A lone phenylalanine is the only aromatic residue in a largely helical site on glutamyl-tRNA reductase from Halococcus, the target of this 91-residue minibinder. The sequence shown may be just one domain of the enzyme.

Target: MDPGPSRERAIEHIHAHAERIKQRELETAFTKLGNQGDLTEMQREIIADMADTLITELVAPPTQSLRNARSEDRSDVQTALELFDPDSLSNGE

Starting binder: FEKVAKKLFKAIDKESEETKKYIKEVVRDSIAKRLLKMAEWWVGRIERFIKKKKKKGDDDDKKALKLAEYYLKSQKKVVKQIKDLVDELAQ

Computed backbone of the complex, before any changes:
Amino acid sequence: MDPGPSRERAIEHIHAHAERIKQRELETAFTKLGNQGDLTEMQREIIADMADTLITELVAPPTQSLRNARSEDRSDVQTALELFDPDSLSNGE
Amino acid sequence: FEKVAKKLFKAIDKESEETKKYIKEVVRDSIAKRLLKMAEWWVGRIERFIKKKKKKGDDDDKKALKLAEYYLKSQKKVVKQIKDLVDELAQ
Repeated sequence: MDPGPSRERAIEHIHAHAERIKQRELETAFTKLGNQGDLTEMQREIIADMADTLITELVAPPTQSLRNARSEDRSDVQTALELFDPDSLSNGE
Repeated sequence: FEKVAKKLFKAIDKESEETKKYIKEVVRDSIAKRLLKMAEWWVGRIERFIKKKKKKGDDDDKKALKLAEYYLKSQKKVVKQIKDLVDELAQ
């Protein structure tokens, strides 16, 4: 049912960070490509899908691990955040 | 990831060779290499975490070490896959 609120929140933090980076890199690429000529809508979609596929694979290990972990083992959440989230829990606590 | 590169190559197939080369170059340099840098940054964080935990030798850290070793192995696999994509886009 629910793997616990802290696990889902950690997954959301990791995904949100990766998504922001993806969008930034896509914007840079599309700006460069737009300066040199026209991309078709299909070409733009394929490039965006490529970036999405890469990000999905990058976040898959912590996502799968946190969803499969036992609910009573909160140290796994702390470890995943420390490794994959730049805003980790170590900021003064 | 071979499937992703193949889709791109097919989508630009009718473009001039100059245009194909430029599109591949931008996708390689602005997307694939940038995401590779992020993946390598994560590998570095995991490696430093493992080194720090092993240096302490604390038995309570065994669980965290085992998880970090799993993440390291998994992330290095993803790094290899992105490097292969970068190579595909260089050709």

All structures and effects here come from computer prediction, not measurement. Each candidate is made from, and compared with, the template, the best design so far, which is initially the starting binder. Mutations are always in the binder, and because they come in groups, no single one can be assigned the outcome.

Would you expect tyrosine in place of Phe1, arginine in place of Ala39 and tryptophan in place of Phe49 to destabilise the complex?

Result: Yes, the complex is likely much destabilised, and the template stays. Tyr1 loses target Thr53. Trp49 adds a hydrogen bond to target Glu82, and Arg39 adds one to the backbone of target Leu54. Arg39 also brings a charge against target Leu58, and burying it there may cost more than the new bonds repay.

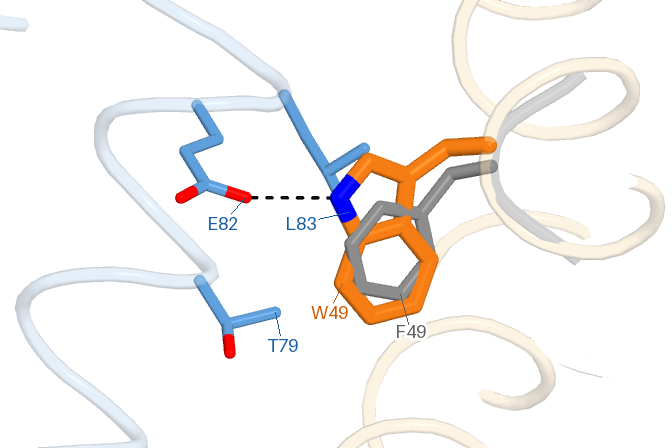
Tryptophan in place of Phe49 beside target Thr79, Glu82 and Leu83, with the old side chain gray, the new one orange and target residues blue. The close-ups each come from a single predicted structure, whose polar contacts are dashed; the text goes by what most predictions agree on, which may be fewer bonds.

Are asparagine in place of Ala11, glutamine in place of Val26 and leucine in place of Tyr71 deleterious to binding?

Result: Yes, they are predicted to be deleterious. Position 11 loses its backbone hydrogen bond to target Gln43, and Gln26 leaves target Ala29. Leu71 keeps target Pro61, Pro62 and Phe84 but gives up Ser65, Ala80 and Leu83, suggesting that it underfills the space the ring occupied.

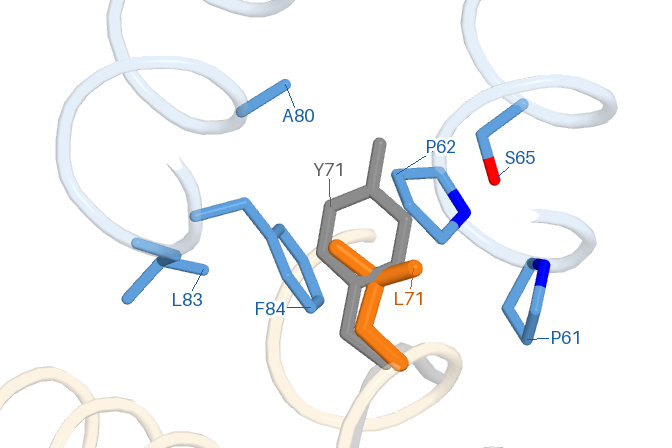
Leucine in place of Tyr71, with target Pro61, Pro62, Ser65, Ala80, Leu83 and Phe84.

Say whether phenylalanine in place of both Tyr22 and Tyr70, with isoleucine in place of Tyr71, hurts or helps binding.

Result: It hurts, by prediction. Phe22 has no hydroxyl to offer the backbone of target Lys32, and position 70 is marginal before and after. Ile71 retains only target Ser65 and Phe84, with no hydrogen bond, again hinting that an aliphatic side chain fits poorly here.

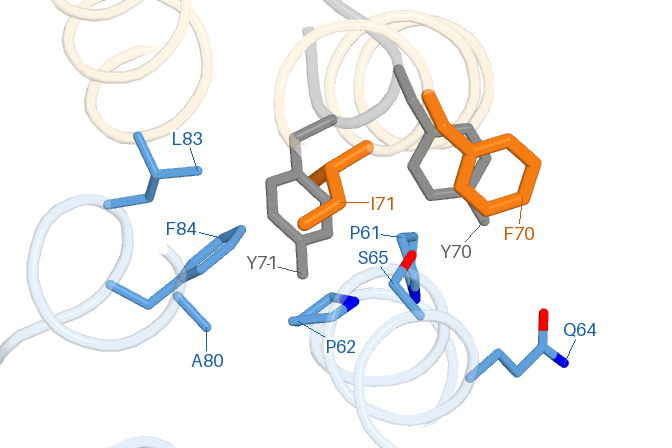
Isoleucine in place of Tyr71 and phenylalanine in place of Tyr70, near target Pro61, Gln64, Ser65 and Phe84.

Would you expect asparagine in place of Leu8, histidine in place of Tyr22 and tyrosine in place of Ile46 to destabilise the complex?

Result: Yes, a large destabilisation is predicted. Asn8 loses target Ile47 and sets an amide against Met50, probably a poor match for this oily patch. His22 shifts its hydrogen bond from target Lys32 to Gln36, and Tyr46 reaches target Phe84, but neighbouring binder residues in the first helix lose target Gln43.

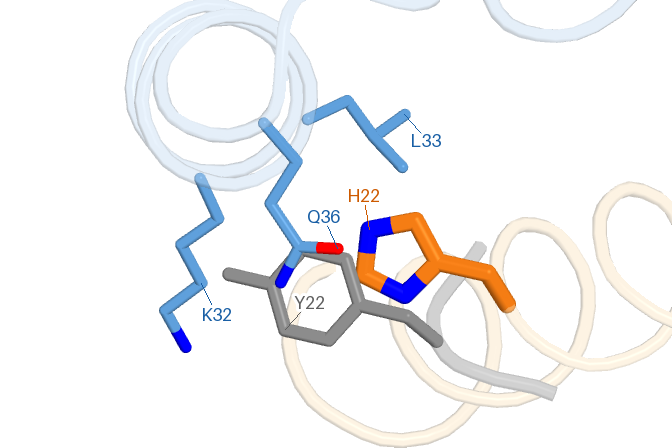
Histidine in place of Tyr22, with target Lys32, Leu33 and Gln36.

Are proline in place of Arg34, glutamate in place of Trp42 and arginine in place of Tyr70 deleterious to binding?

Result: No, they are predicted to be neutral, and the template stays. Pro34 only grazes target Glu25, and Arg70 finds no lasting partner. Glu42 still meets target Phe84 but loses Leu58 and Val59. The contacts do not explain why such drastic mutations, including a proline within a helix, are tolerated.

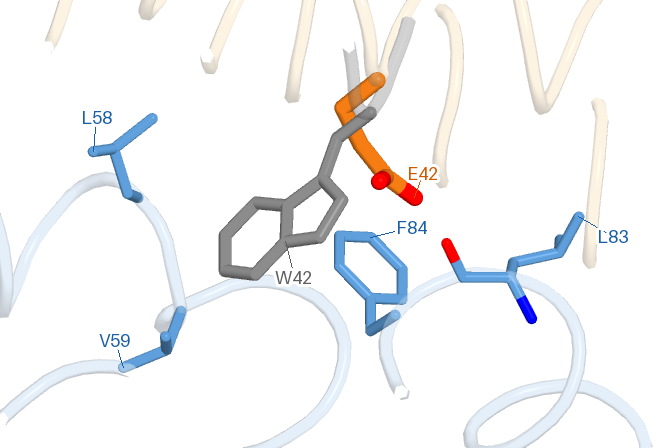
Glutamate in place of Trp42, with target Leu58, Val59, Leu83 and Phe84.

Say whether leucine in place of both Ser30 and Ile31, with tyrosine in place of Trp42, hurts or helps binding.

Result: Neither, in the model. Leu30 trades a hydrogen bond to target Lys32 for wider nonpolar contact, and Leu31 exchanges target Ala29 for Glu25 and Met50. Tyr42 keeps only target Phe84, so the tryptophan's longer reach again appears dispensable.

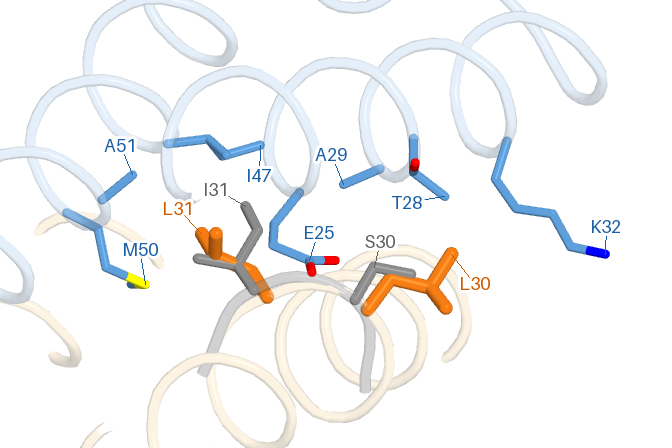
Leucine in place of Ser30 and Ile31, near target Glu25, Thr28, Ala29, Lys32, Met50 and Ala51.

Would you expect asparagine in place of Ile12, methionine in place of Trp41 and leucine in place of Val78 to destabilise the complex?

Result: No, complex stability likely stays the same. Asn12 hydrogen-bonds to target Gln43, perhaps making up for the bond that binder Ala11 loses. Met41 lets go of target Pro86, while Leu78 lies against target Glu57 and Leu58 as valine did.

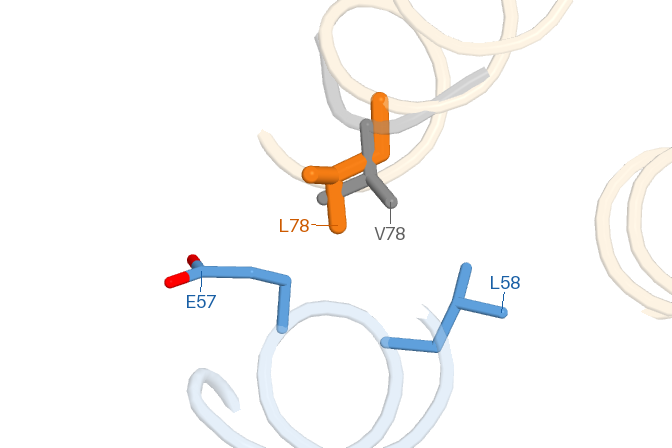
Leucine in place of Val78, with target Glu57 and Leu58.

Are alanine in place of Leu8, aspartate in place of Ala11 and tyrosine in place of Arg34 deleterious to binding?

Result: Yes, the prediction is deleterious. Ala8, like asparagine, fails to reach target Ile47, so both size and hydrophobicity may matter there. Asp11 swaps the bond to target Gln43 for contact with target Ile46, an unpromising neighbour for a charge. Tyr34 remains against target Glu25.

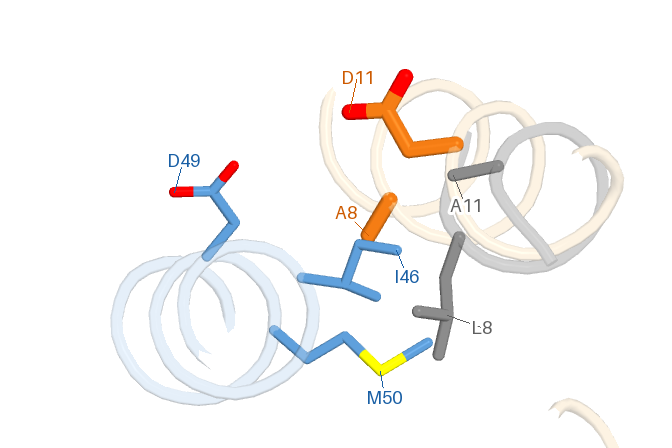
Alanine in place of Leu8 and aspartate in place of Ala11 near target Ile46, Asp49 and Met50, with the old binder overlaid on the new pose.

Say whether methionine in place of Arg34, alanine in place of Leu35 and lysine in place of Ile82 hurts or helps binding.

Result: It is predicted to hurt. The binder shifts, and Met34 moves onto target Leu54 and Ile55, which Leu35 used to cover. Lys82 abandons target Leu54 and Leu58 for a salt bridge with Glu57. Stripping hydrophobic side chains from this central strip plausibly unseats the binder.

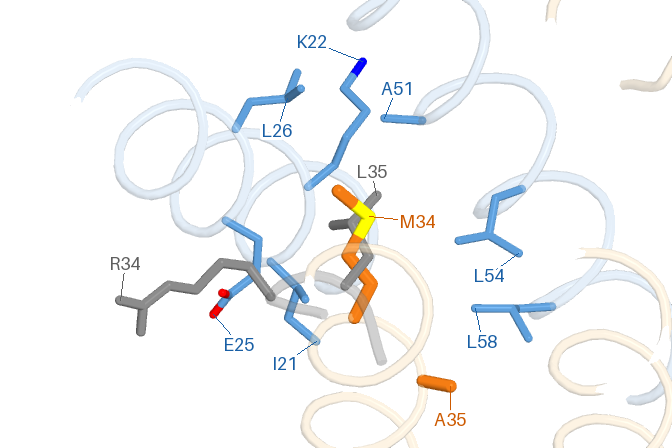
Methionine in place of Arg34 and alanine in place of Leu35 near target Ile21, Glu25, Leu54 and Leu58, with the old binder overlaid on the new pose.

Would you expect leucine in place of Phe1, tyrosine in place of Met38 and leucine in place of Val78 to destabilise the complex?

Result: No, the complex is likely stabilised, and this candidate becomes the template. Leu1 touches only target Leu54, Tyr38 takes over methionine's contact with target Ile21, and Leu78 keeps valine's partners. Larger side chains at 38 and 78 may fit more snugly, but no new contact accounts for the gain.

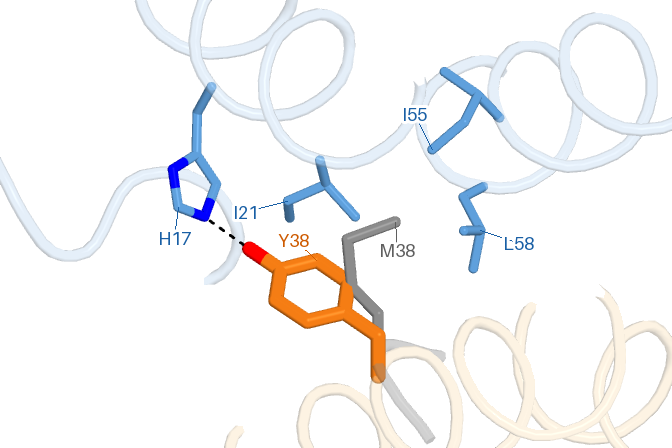
Tyrosine in place of Met38, with target His17, Ile21, Ile55 and Leu58.

Are arginine in place of both Lys7 and Ala64, and tyrosine in place of Gln75, deleterious to binding?

Result: No; they are predicted to be advantageous, and all are carried into a new template. Arg7 leans on target Ile46 and forms a salt bridge with Asp49, while Arg64 reaches target Ser75. Glutamine at 75 met only target Phe84, whereas tyrosine also covers Leu58 and Pro61 and hydrogen-bonds to the Leu58 backbone. A ring with a polar tip seems well suited to this hydrophobic patch with an available backbone group.

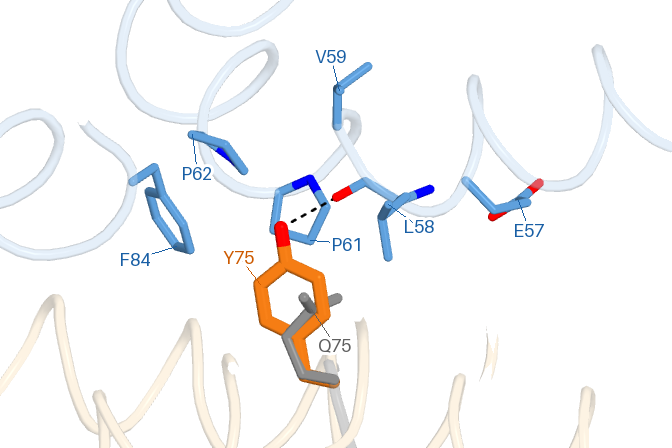
Tyrosine in place of Gln75, near target Leu58, Pro61 and Phe84.

Say whether tryptophan in place of Arg45, with tyrosine in place of both Phe49 and Arg64, hurts or helps binding.

Result: It hurts, in the model. Trp45 keeps the bond to the backbone of target Leu83 but loses Glu82 and Leu89. Tyr64 stays on target Ser75. Tyr49 bonds to target Glu82 and leaves Thr79; as with tryptophan, a larger, more polar ring at 49 may be a poor exchange.

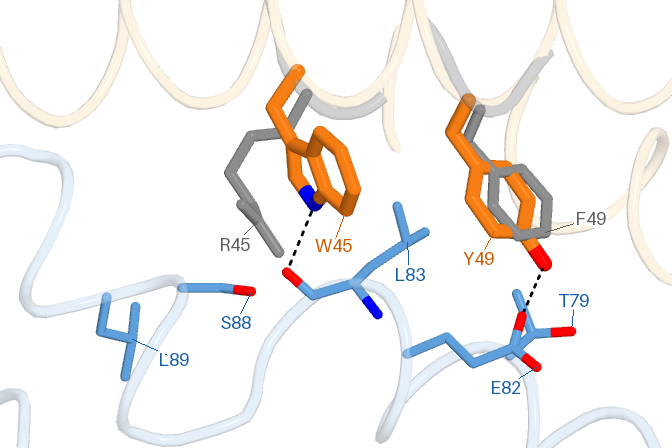
Tryptophan in place of Arg45 and tyrosine in place of Phe49, near target Thr79, Glu82, Leu83 and Leu89.

Would you expect aspartate in place of Glu15, glutamate in place of Val26 and valine in place of Ile31 to destabilise the complex?

Result: Yes, the complex is likely destabilised. Asp15 preserves the bond to target Gln43, and Glu26 gains a salt bridge with target Lys32. However, both Glu26 and Val31 lose target Ala29, whose small methyl group probably needs close nonpolar cover.

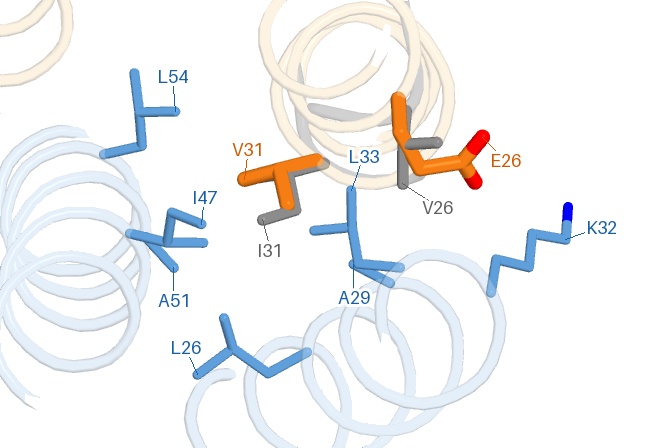
Valine in place of Ile31 and glutamate in place of Val26, near target Ala29, Lys32, Leu33 and Ala51.

Are glutamate in place of Arg45, glycine in place of Asp58 and glutamine in place of Ser74 deleterious to binding?

Result: No, the predicted effect is neutral, and the template stays. Binder position 58 is in a loop with no stable target contact, and Gln74 still rests on target Pro61. Glu45 forfeits the bonds to the backbone of target Glu82 and Leu83, which suggests they contribute little.

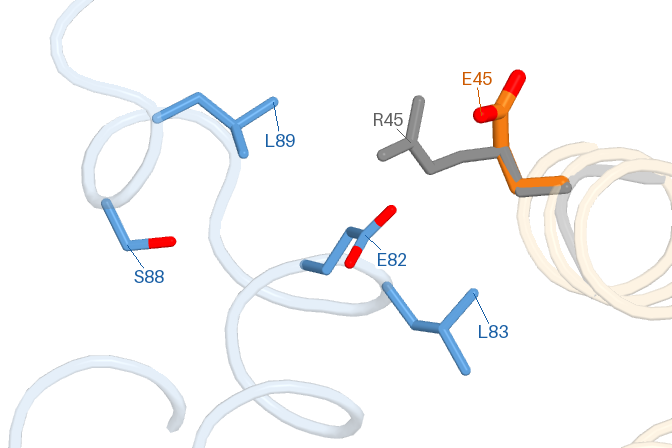
Glutamate in place of Arg45, with target Glu82, Leu83, Ser88 and Leu89.

Say whether phenylalanine in place of both Tyr22 and Leu35, with glycine in place of Trp41, hurts or helps binding.

Result: Neither, by prediction. Phe22 retains only target Leu33, and Gly41 loses target Leu89. Phe35 keeps target Leu54 and Ile55 and extends to Ile21, Lys22 and Ala51, so this position appears to have room for a bigger hydrophobic group.

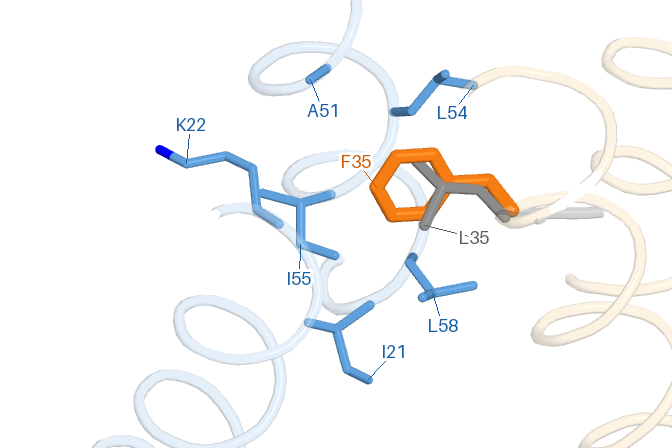
Phenylalanine in place of Leu35, near target Ile21, Lys22, Ala51, Leu54 and Ile55.

Would you expect tyrosine in place of each of Leu1, Ala11 and Leu78 to destabilise the complex?

Result: Yes, the complex is likely greatly destabilised. Tyr1 adds target Glu57, and Tyr78 bonds to the backbone of target Leu54. Tyr11 trades target Gln43 for Met42 and Ile46, while binder Leu8 and Ile12 lose target Ile47 and Gln43, respectively. The added bulk may wedge the first helix out of place.

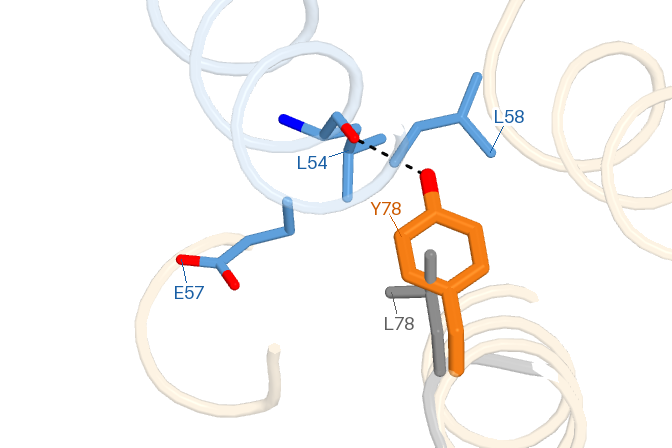
Tyrosine in place of Leu78, with target Leu54, Glu57 and Leu58.

Are glutamine in place of Arg34, leucine in place of Arg45 and phenylalanine in place of Tyr71 deleterious to binding?

Result: Yes, they are expected to be deleterious. Gln34 loses the template's salt bridge with target Glu25, and Leu45 only brushes target Leu83. Phe71 keeps all of tyrosine's neighbours but cannot hydrogen-bond to target Ser65. Since neutral candidates did without arginine at 34 or 45, the missing hydroxyl is a reasonable suspect.

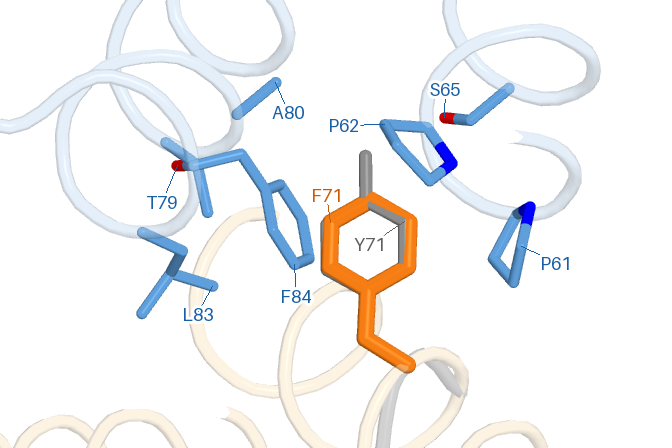
Phenylalanine in place of Tyr71, near target Pro61, Pro62, Ser65, Leu83 and Phe84.

The best design is the last template, which combines Leu1, Tyr38 and Leu78 with Arg7, Arg64 and Tyr75. It is predicted to bind far better than the starting binder, with a confidently modelled interface.

Final binder: LEKVAKRLFKAIDKESEETKKYIKEVVRDSIAKRLLKYAEWWVGRIERFIKKKKKKGDDDDKKRLKLAEYYLKSYKKLVKQIKDLVDELAQ

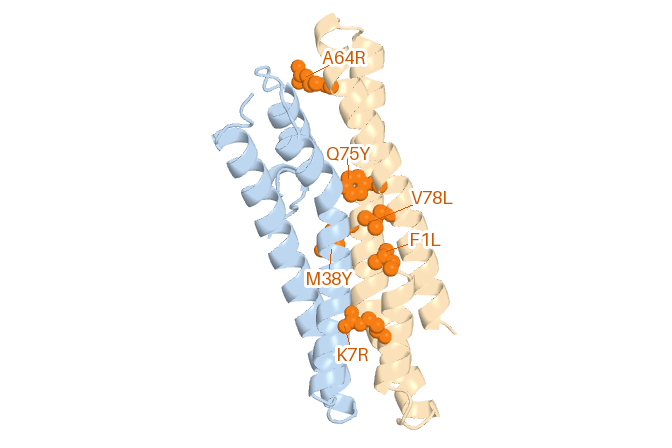
The whole final complex, with the target pale blue, the binder pale orange and side chains that differ from the start as orange spheres.

The predictions favor a binder that covers the target's hydrophobic strip from Ile47 to Leu58, using leucine at binder position 8, leucine or phenylalanine at 35, and aliphatic side chains at 78 and 82. They favor Val26 and Ile31 over target Ala29, and Phe49 against target Leu83. Around target Phe84 and Pro61, they favor tyrosines at 71 and 75, whose rings cover nonpolar surface while their hydroxyls can reach target Ser65 and the Leu58 backbone. Arg7, paired with target Asp49, and Tyr38, against target Ile21, also belong to improved candidates, while binder positions 41 and 42 appear tolerant.

The predictions argue against replacing Tyr71, enlarging Ala11, putting polar residues at 8 or 26, or putting tyrosine at 1, although each was tried only alongside other mutations. They give little reason to trade hydrophobic cover for an extra hydrogen bond or salt bridge.